# Point mutations in a minibinder directed at the transcriptional antiterminator Rof

Target, Rof from Gammaproteobacteria: MLGCNDYDYIEIVCMFRYPVVLTLKSGDKVQGTAIDTVRNDNKEECVLLETANGSSHVLLDSIVQLEVSVDNPHFKKKVFVNEPQNKE

Starting design, a minibinder of 92 residues: GLSPDEIKAAEAAKEVVKIIKSEPSDKKKKEKIKEVIIRRGLSSYEIALLWLELRKYVKDRDNVRTIRRAIREVVAEMSPEEEEEAREKMRQ

Predicted complex (target, then binder):
Amino acid sequence: MLGCNDYDYIEIVCMFRYPVVLTLKSGDKVQGTAIDTVRNDNKEECVLLETANGSSHVLLDSIVQLEVSVDNPHFKKKVFVNEPQNKE
Amino acid sequence: GLSPDEIKAAEAAKEVVKIIKSEPSDKKKKEKIKEVIIRRGLSSYEIALLWLELRKYVKDRDNVRTIRRAIREVVAEMSPEEEEEAREKMRQ
Repeated sequence: MLGCNDYDYIEIVCMFRYPVVLTLKSGDKVQGTAIDTVRNDNKEECVLLETANGSSHVLLDSIVQLEVSVDNPHFKKKVFVNEPQNKE
Repeated sequence: GLSPDEIKAAEAAKEVVKIIKSEPSDKKKKEKIKEVIIRRGLSSYEIALLWLELRKYVKDRDNVRTIRRAIREVVAEMSPEEEEEAREKMRQ
């Protein structure tokens, strides 16, 4: 389950327009500048990225890892998002 | 306690909360919030602390959006100022 701290990091990268690398559940990586959080037509929350190929909407639920591509005062490490719980 | 940066952000947050409570217009809220950040001279680190402090008190979706937009505009304005400083250095 995505916690409040994970969401705060996504909001911070959008506020400061940081370049990020998102790792998706598929294993694919999407690199771009974080712009905003928006909802798509199905009311699902997405991160709006500006990539080399233009704007991209990435579902928050599809992201398993957020990396910030530059040094910054707010993070110094990877942040894991939507990781499966391995309990029981 | 709080660090000097945390104190500065907390004091700015108090002023922002007063703006949110007193201003009826989202546009005026945004412009006044920008003015607070600029006048108090917050660094990018202190702006992030301000955001986190405001998250403790401001839950309304429209007000959260207004704060976010104000911050984004201030950060964008810092970037042009940094570019001007670089150009001035190159002139020397």

The site on Rof combined a helix bearing acidic Asp8 and Glu11 and nonpolar Ile12, Cys14, Met15 and Phe16 with strands bearing Asp36, Thr37, Arg39 and Glu45. Loops contributed Arg17, Tyr18, Asn72 and Phe75. Every structure and binding outcome described here was predicted by computation, and none was measured.

The starting design could not be placed on Rof with confidence. It served as the first incumbent, the best design so far, from which a mutant was made and against which it was judged.

(1) Binder serine 44, in helix 3, was changed to isoleucine. Without a reliable pose, the serine had no assignable partners. Following this mutation, the binder was predicted to hold Rof about as tightly as before. The branched, nonpolar side chain left the placement uncertain and was not kept.

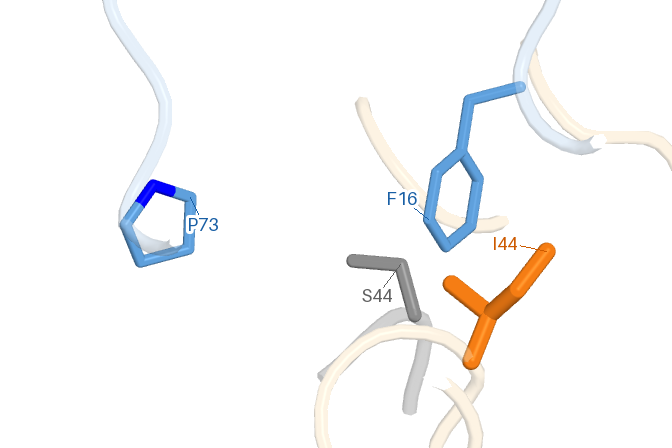
Serine 44 to isoleucine near target Phe16 and Pro73, with the old side chain gray, the new one orange and target residues blue. The close-ups each come from a single predicted structure, whose polar contacts are dashed; the discussion ignores those that don't recur across predictions.

(2) The same serine 44, its contacts still unknown, was changed to phenylalanine. Relative to the incumbent, the mutation was predicted to be neutral for binding. An aromatic ring defined the pose no better than isoleucine had, suggesting that nonpolar bulk here was insufficient to anchor the binder.

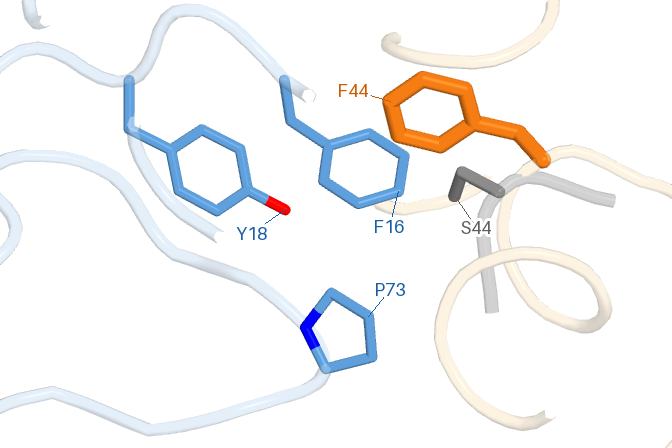
Serine 44 to phenylalanine, with target Phe16, Tyr18 and Pro73.

(3) In helix 4, binder arginine 72, which had no dependable contacts, was changed to methionine. The prediction marked this as probably making no difference to affinity. Removing the charge while keeping a long, flexible chain left the complex unresolved.

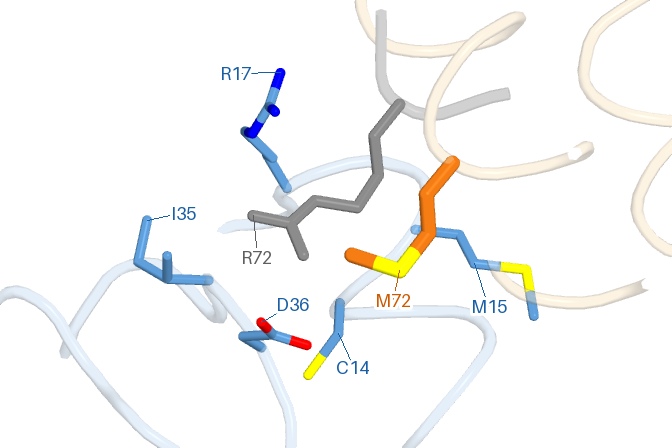
Arginine 72 to methionine, with target Met15, Arg17 and Asp36.

(4) Arginine 72, still without defined partners, was next changed to glutamine. The mutant was expected to bind about as well as the incumbent. The neutral amide produced no trustworthy pose either, and the starting design remained in place.

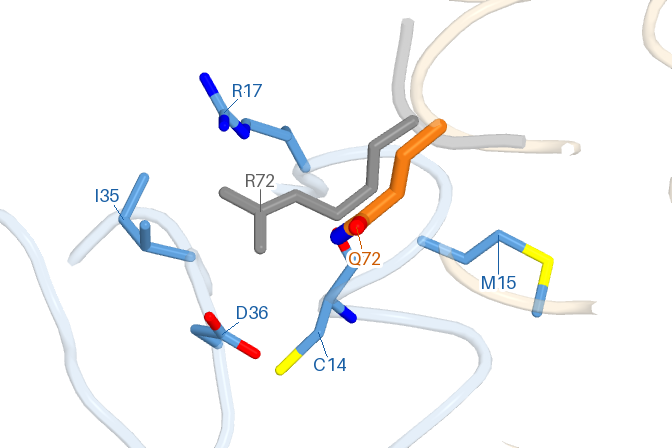
Arginine 72 to glutamine, with target Met15, Arg17 and Asp36.

(5) Binder arginine 55, in helix 3 and likewise without known partners, was changed to histidine. The computed effect on binding was roughly neutral, and the placement stayed doubtful. A tie between two poorly placed designs said little about what this position might do in a formed interface.

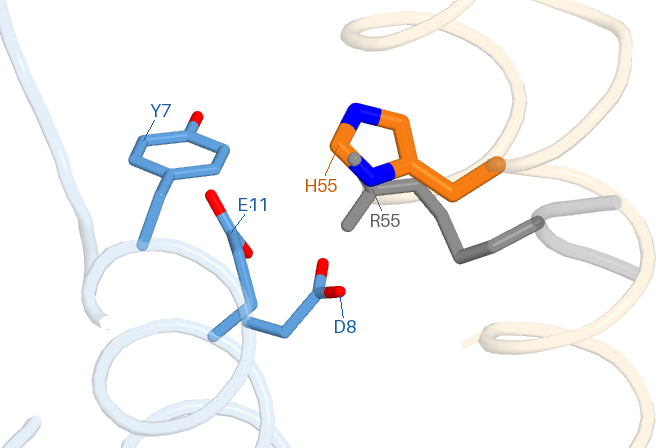
Arginine 55 to histidine, with target Tyr7, Asp8 and Glu11.

(6) Binder leucine 52, another helix 3 residue with no assignable contacts, was changed to histidine. The prediction flagged a possible gain in affinity, and the mutant became the incumbent. The binder now had a defined pose, yet His52 made no consistent contact with Rof, so its contacts did not explain the gain. One possibility was that the leucine had encouraged competing orientations.

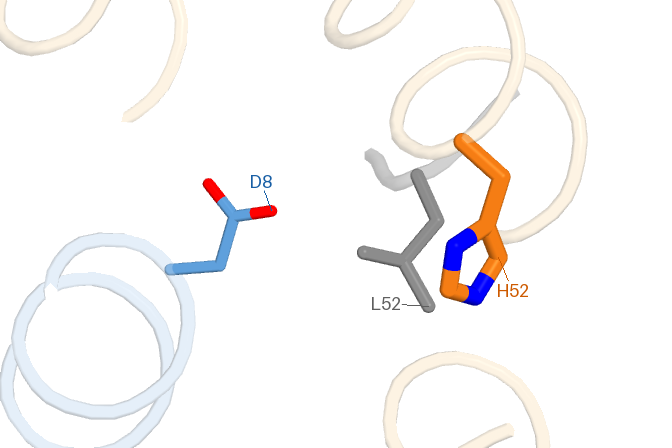
Leucine 52 to histidine, with target Asp8.

(7) Binder arginine 68, in helix 4, was changed to lysine. The arginine had lain against target Glu11, Cys14, Met15 and Asp36, forming salt bridges to both acids and a hydrogen bond to Thr37. Following the mutation, the binder was predicted to bind less tightly. Lys68 kept only the packing and salt bridge with Glu11, and the pose shifted. Binder Ser44 reached target Phe16, and binder Trp51 and His52 reached Asp8, but binder Arg61 lost packing and Asp62 lost its bridge to target Arg39. Charge alone was apparently insufficient, since an ammonium group cannot span partners as a broad guanidinium group can.

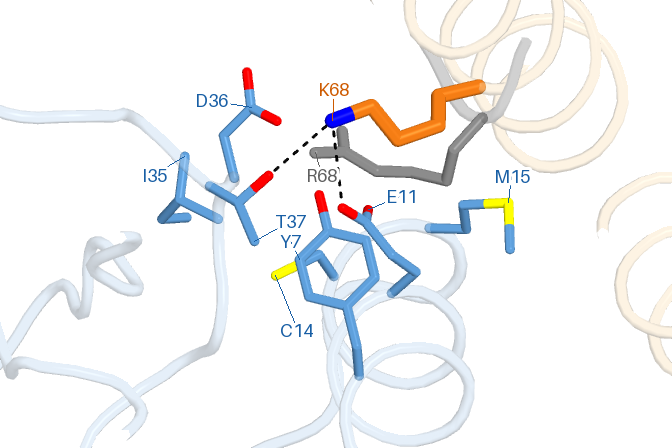
Arginine 68 to lysine, with target Glu11, Cys14, Met15, Asp36 and Thr37.

(8) Binder arginine 55, which now rested against target Asp8 in a salt bridge, was changed to tyrosine. The mutation was predicted to be strongly detrimental to binding. No reliable pose survived, probably because a neutral phenol could not replace the ion pair.

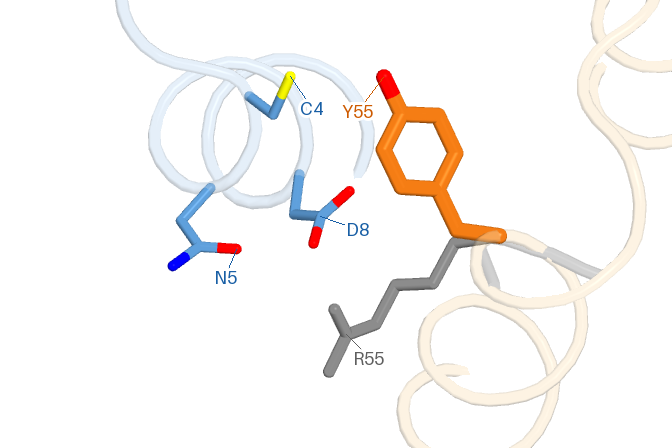
Arginine 55 to tyrosine, with target Cys4, Asn5 and Asp8.

(9) Arginine 55, the partner of target Asp8, was then changed to glutamate. The calculation pointed to a large loss of affinity. The binder again lacked a dependable placement, plausibly because one carboxylate now faced another. Together with the tyrosine mutant, this suggested that the established pose needed a positive charge here.

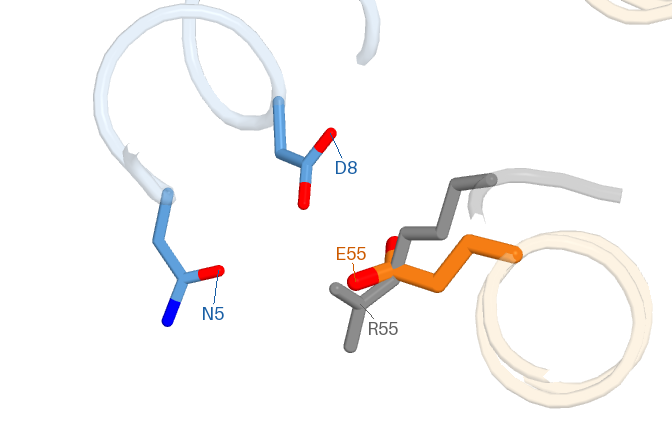
Arginine 55 to glutamate, with target Asn5 and Asp8.

(10) Binder arginine 68, which linked target Glu11, Asp36 and Thr37 while touching Cys14 and Met15, was changed to leucine. This mutant was expected to bind far less tightly, and its position on Rof became uncertain. Leucine could offer neither salt bridges nor side-chain hydrogen bonds, which may explain why it fared worse than lysine.

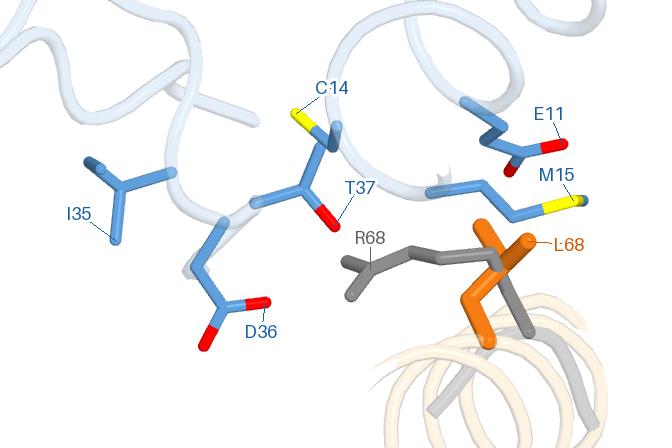
Arginine 68 to leucine, with target Glu11, Met15, Asp36 and Thr37.

(11) In helix 5, binder arginine 87, which had no persistent contact with Rof, was changed to phenylalanine. The mutation was predicted to benefit binding and was carried forward with His52. In a shifted pose, Phe87 lay against target Met15 and Phe16. Binder Arg91 also met Phe16, while binder Trp51 left target Glu11. Burial of nonpolar surface on the target helix was the likely source of the gain.

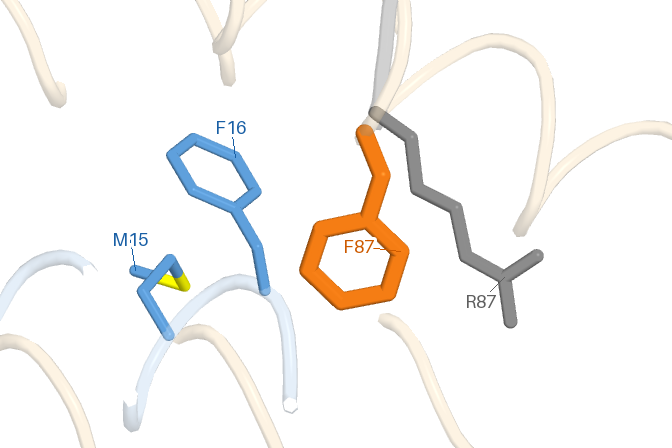
Arginine 87 to phenylalanine, with target Met15 and Phe16 and the old binder laid onto the new pose.

(12) Binder histidine 52, still without a steady partner, was changed back to leucine. The prediction flagged a large loss of affinity. Leu52 touched target Ile12, but the binder sat in a different pose. This fitted the idea that leucine drew the binder toward a less favorable arrangement, and it showed that a residue could matter without a lasting contact of its own.

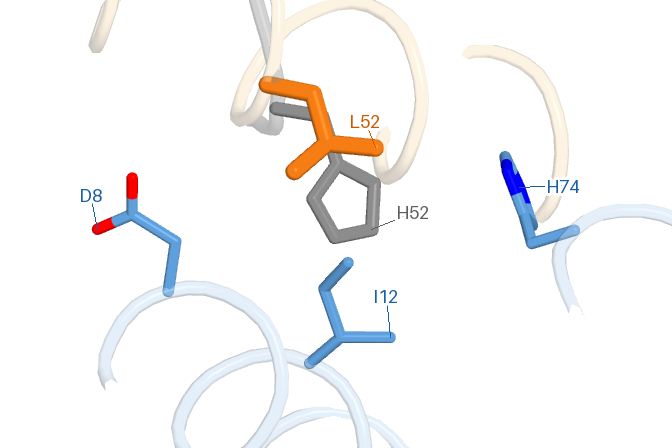
Histidine 52 to leucine, with target Asp8, Ile12 and His74 and the old binder laid onto the new pose.

(13) Binder aspartate 62, in helix 4, was changed to leucine. The aspartate had formed a salt bridge with target Arg39 while lying near the like charge of Glu45. Following the mutation, predicted binding was much weaker, and no pose could be trusted. The attraction to Arg39 appeared to outweigh any repulsion from Glu45.

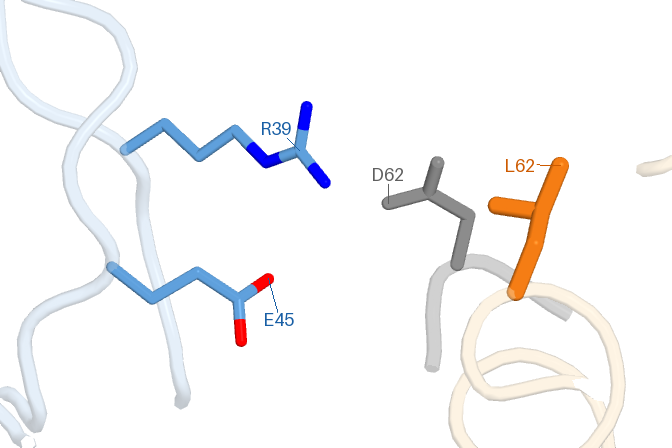
Aspartate 62 to leucine, with target Arg39 and Glu45.

(14) Binder phenylalanine 87, which covered target Met15 and Phe16, was changed to tyrosine. Relative to the incumbent, the mutation was computed to be detrimental to binding. Tyr87 kept the contact with Phe16 but lost Met15. The added hydroxyl, which is costly to bury without a hydrogen-bonding partner, probably suited this nonpolar patch poorly.

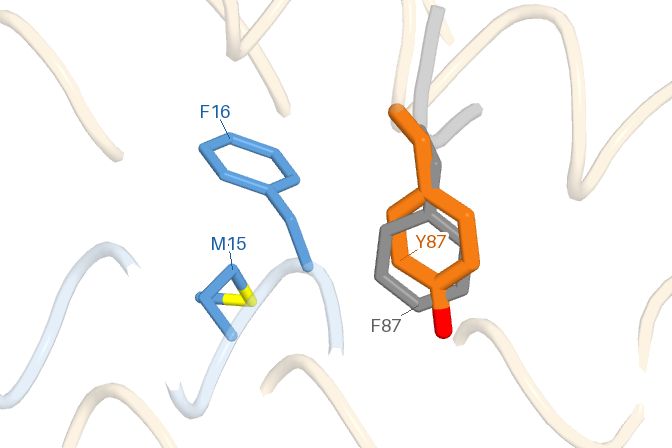
Phenylalanine 87 to tyrosine, with target Met15 and Phe16.

(15) Binder arginine 72 was changed to histidine. The arginine had hydrogen-bonded to the backbone of target Met15 and touched Met15 and Arg17, bringing like charges together. The calculation signalled a possible gain in affinity, and the mutant became the incumbent. His72 preserved the backbone bond and the packing, and added a hydrogen bond to Arg17. Elsewhere, binder Trp51 regained target Glu11, binder Val75 and Glu83 met Phe16 as Arg91 left it, and binder Asp62 no longer crowded target Glu45. A largely neutral imidazole plausibly relieved the repulsion from Arg17. Methionine and glutamine had also removed the charge, but in a design with no settled interface to improve.

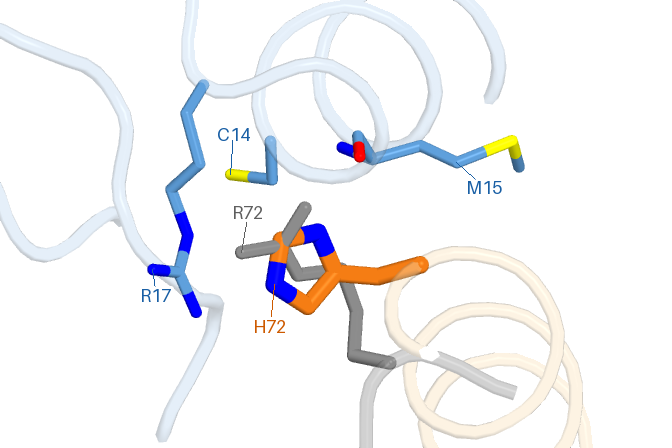
Arginine 72 to histidine, with target Cys14, Met15 and Arg17.

(16) Binder arginine 65, in helix 4, was changed to glycine. It had touched and hydrogen-bonded to target Thr37 and formed a salt bridge with Glu45, although it lay close to Arg39. The mutant was predicted to bind far less tightly and could not be placed reliably. Glycine removed the side chain and may also have loosened the helix, effects that this mutant could not separate.

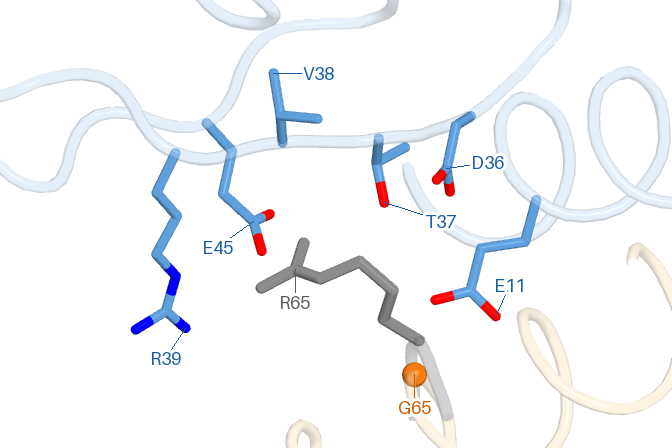
Arginine 65 to glycine, with target Thr37, Arg39 and Glu45.

(17) Binder phenylalanine 87, which in the current incumbent nestled among target Ile12, Phe16, Tyr18 and Phe75, was changed back to arginine. The mutation was predicted to be detrimental to binding. Arg87 found no stable partner, binder Met90 lost target Ile12, and binder Arg91 lost target Tyr9. The ring therefore seemed to help hold the neighboring part of helix 5 against Rof.

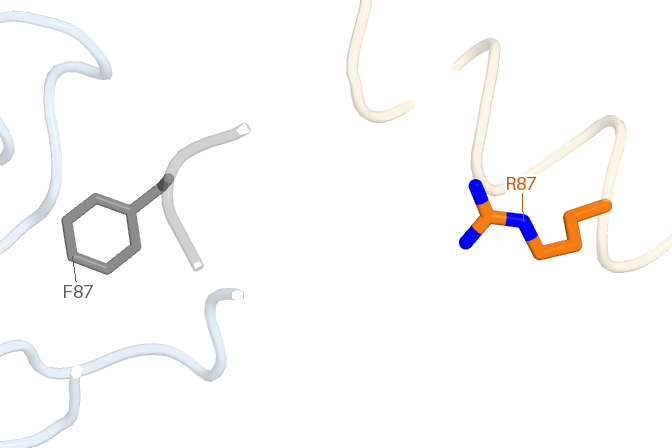
Phenylalanine 87 to arginine, with the old binder laid onto the new pose and no target residue near enough to be drawn.

The best design overall carried three mutations: leucine 52 to histidine, arginine 72 to histidine and arginine 87 to phenylalanine. It was predicted to bind far better than the starting design, and its interface was modelled with confidence.

Final design: GLSPDEIKAAEAAKEVVKIIKSEPSDKKKKEKIKEVIIRRGLSSYEIALLWHELRKYVKDRDNVRTIRRAIHEVVAEMSPEEEEEAFEKMRQ

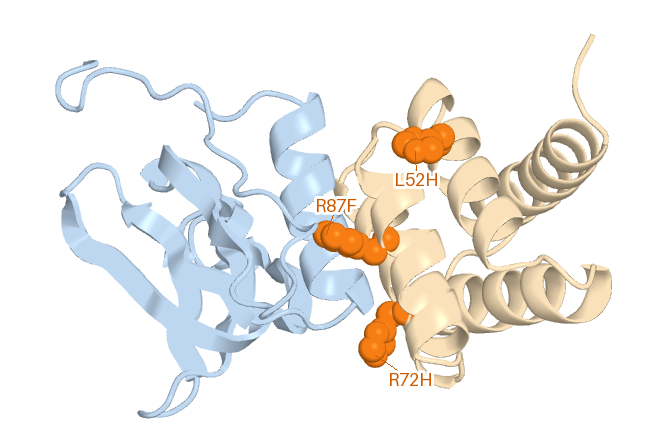
The final complex, with Rof pale blue, the binder pale orange and the side chains that differ from the start as orange spheres.

The predictions favored a binder that matched the charges of Rof. Arginine was preferred at binder position 68, where it spanned target Glu11, Asp36 and Thr37, at 55 opposite Asp8, and at 65 beside Thr37 and Glu45. Aspartate at 62 answered target Arg39. Binder Arg61 and Arg69 added salt bridges in the final model, although neither was tested by mutation.

They also favored nonpolar cover for target Ile12, Met15 and Phe16, with phenylalanine at binder position 87 and untested support from Trp51, Ile71, Val75, Ala86 and Met90. Histidine was preferred at 72, where it could hydrogen-bond beside target Arg17, and at 52, where its effect seemed indirect. The choices to avoid were leucine at 52, a positive charge at 72, a hydroxyl or a charge at 87, and any loss of the salt bridges made by 55, 62, 65 and 68, even through a change as conservative as arginine 68 to lysine.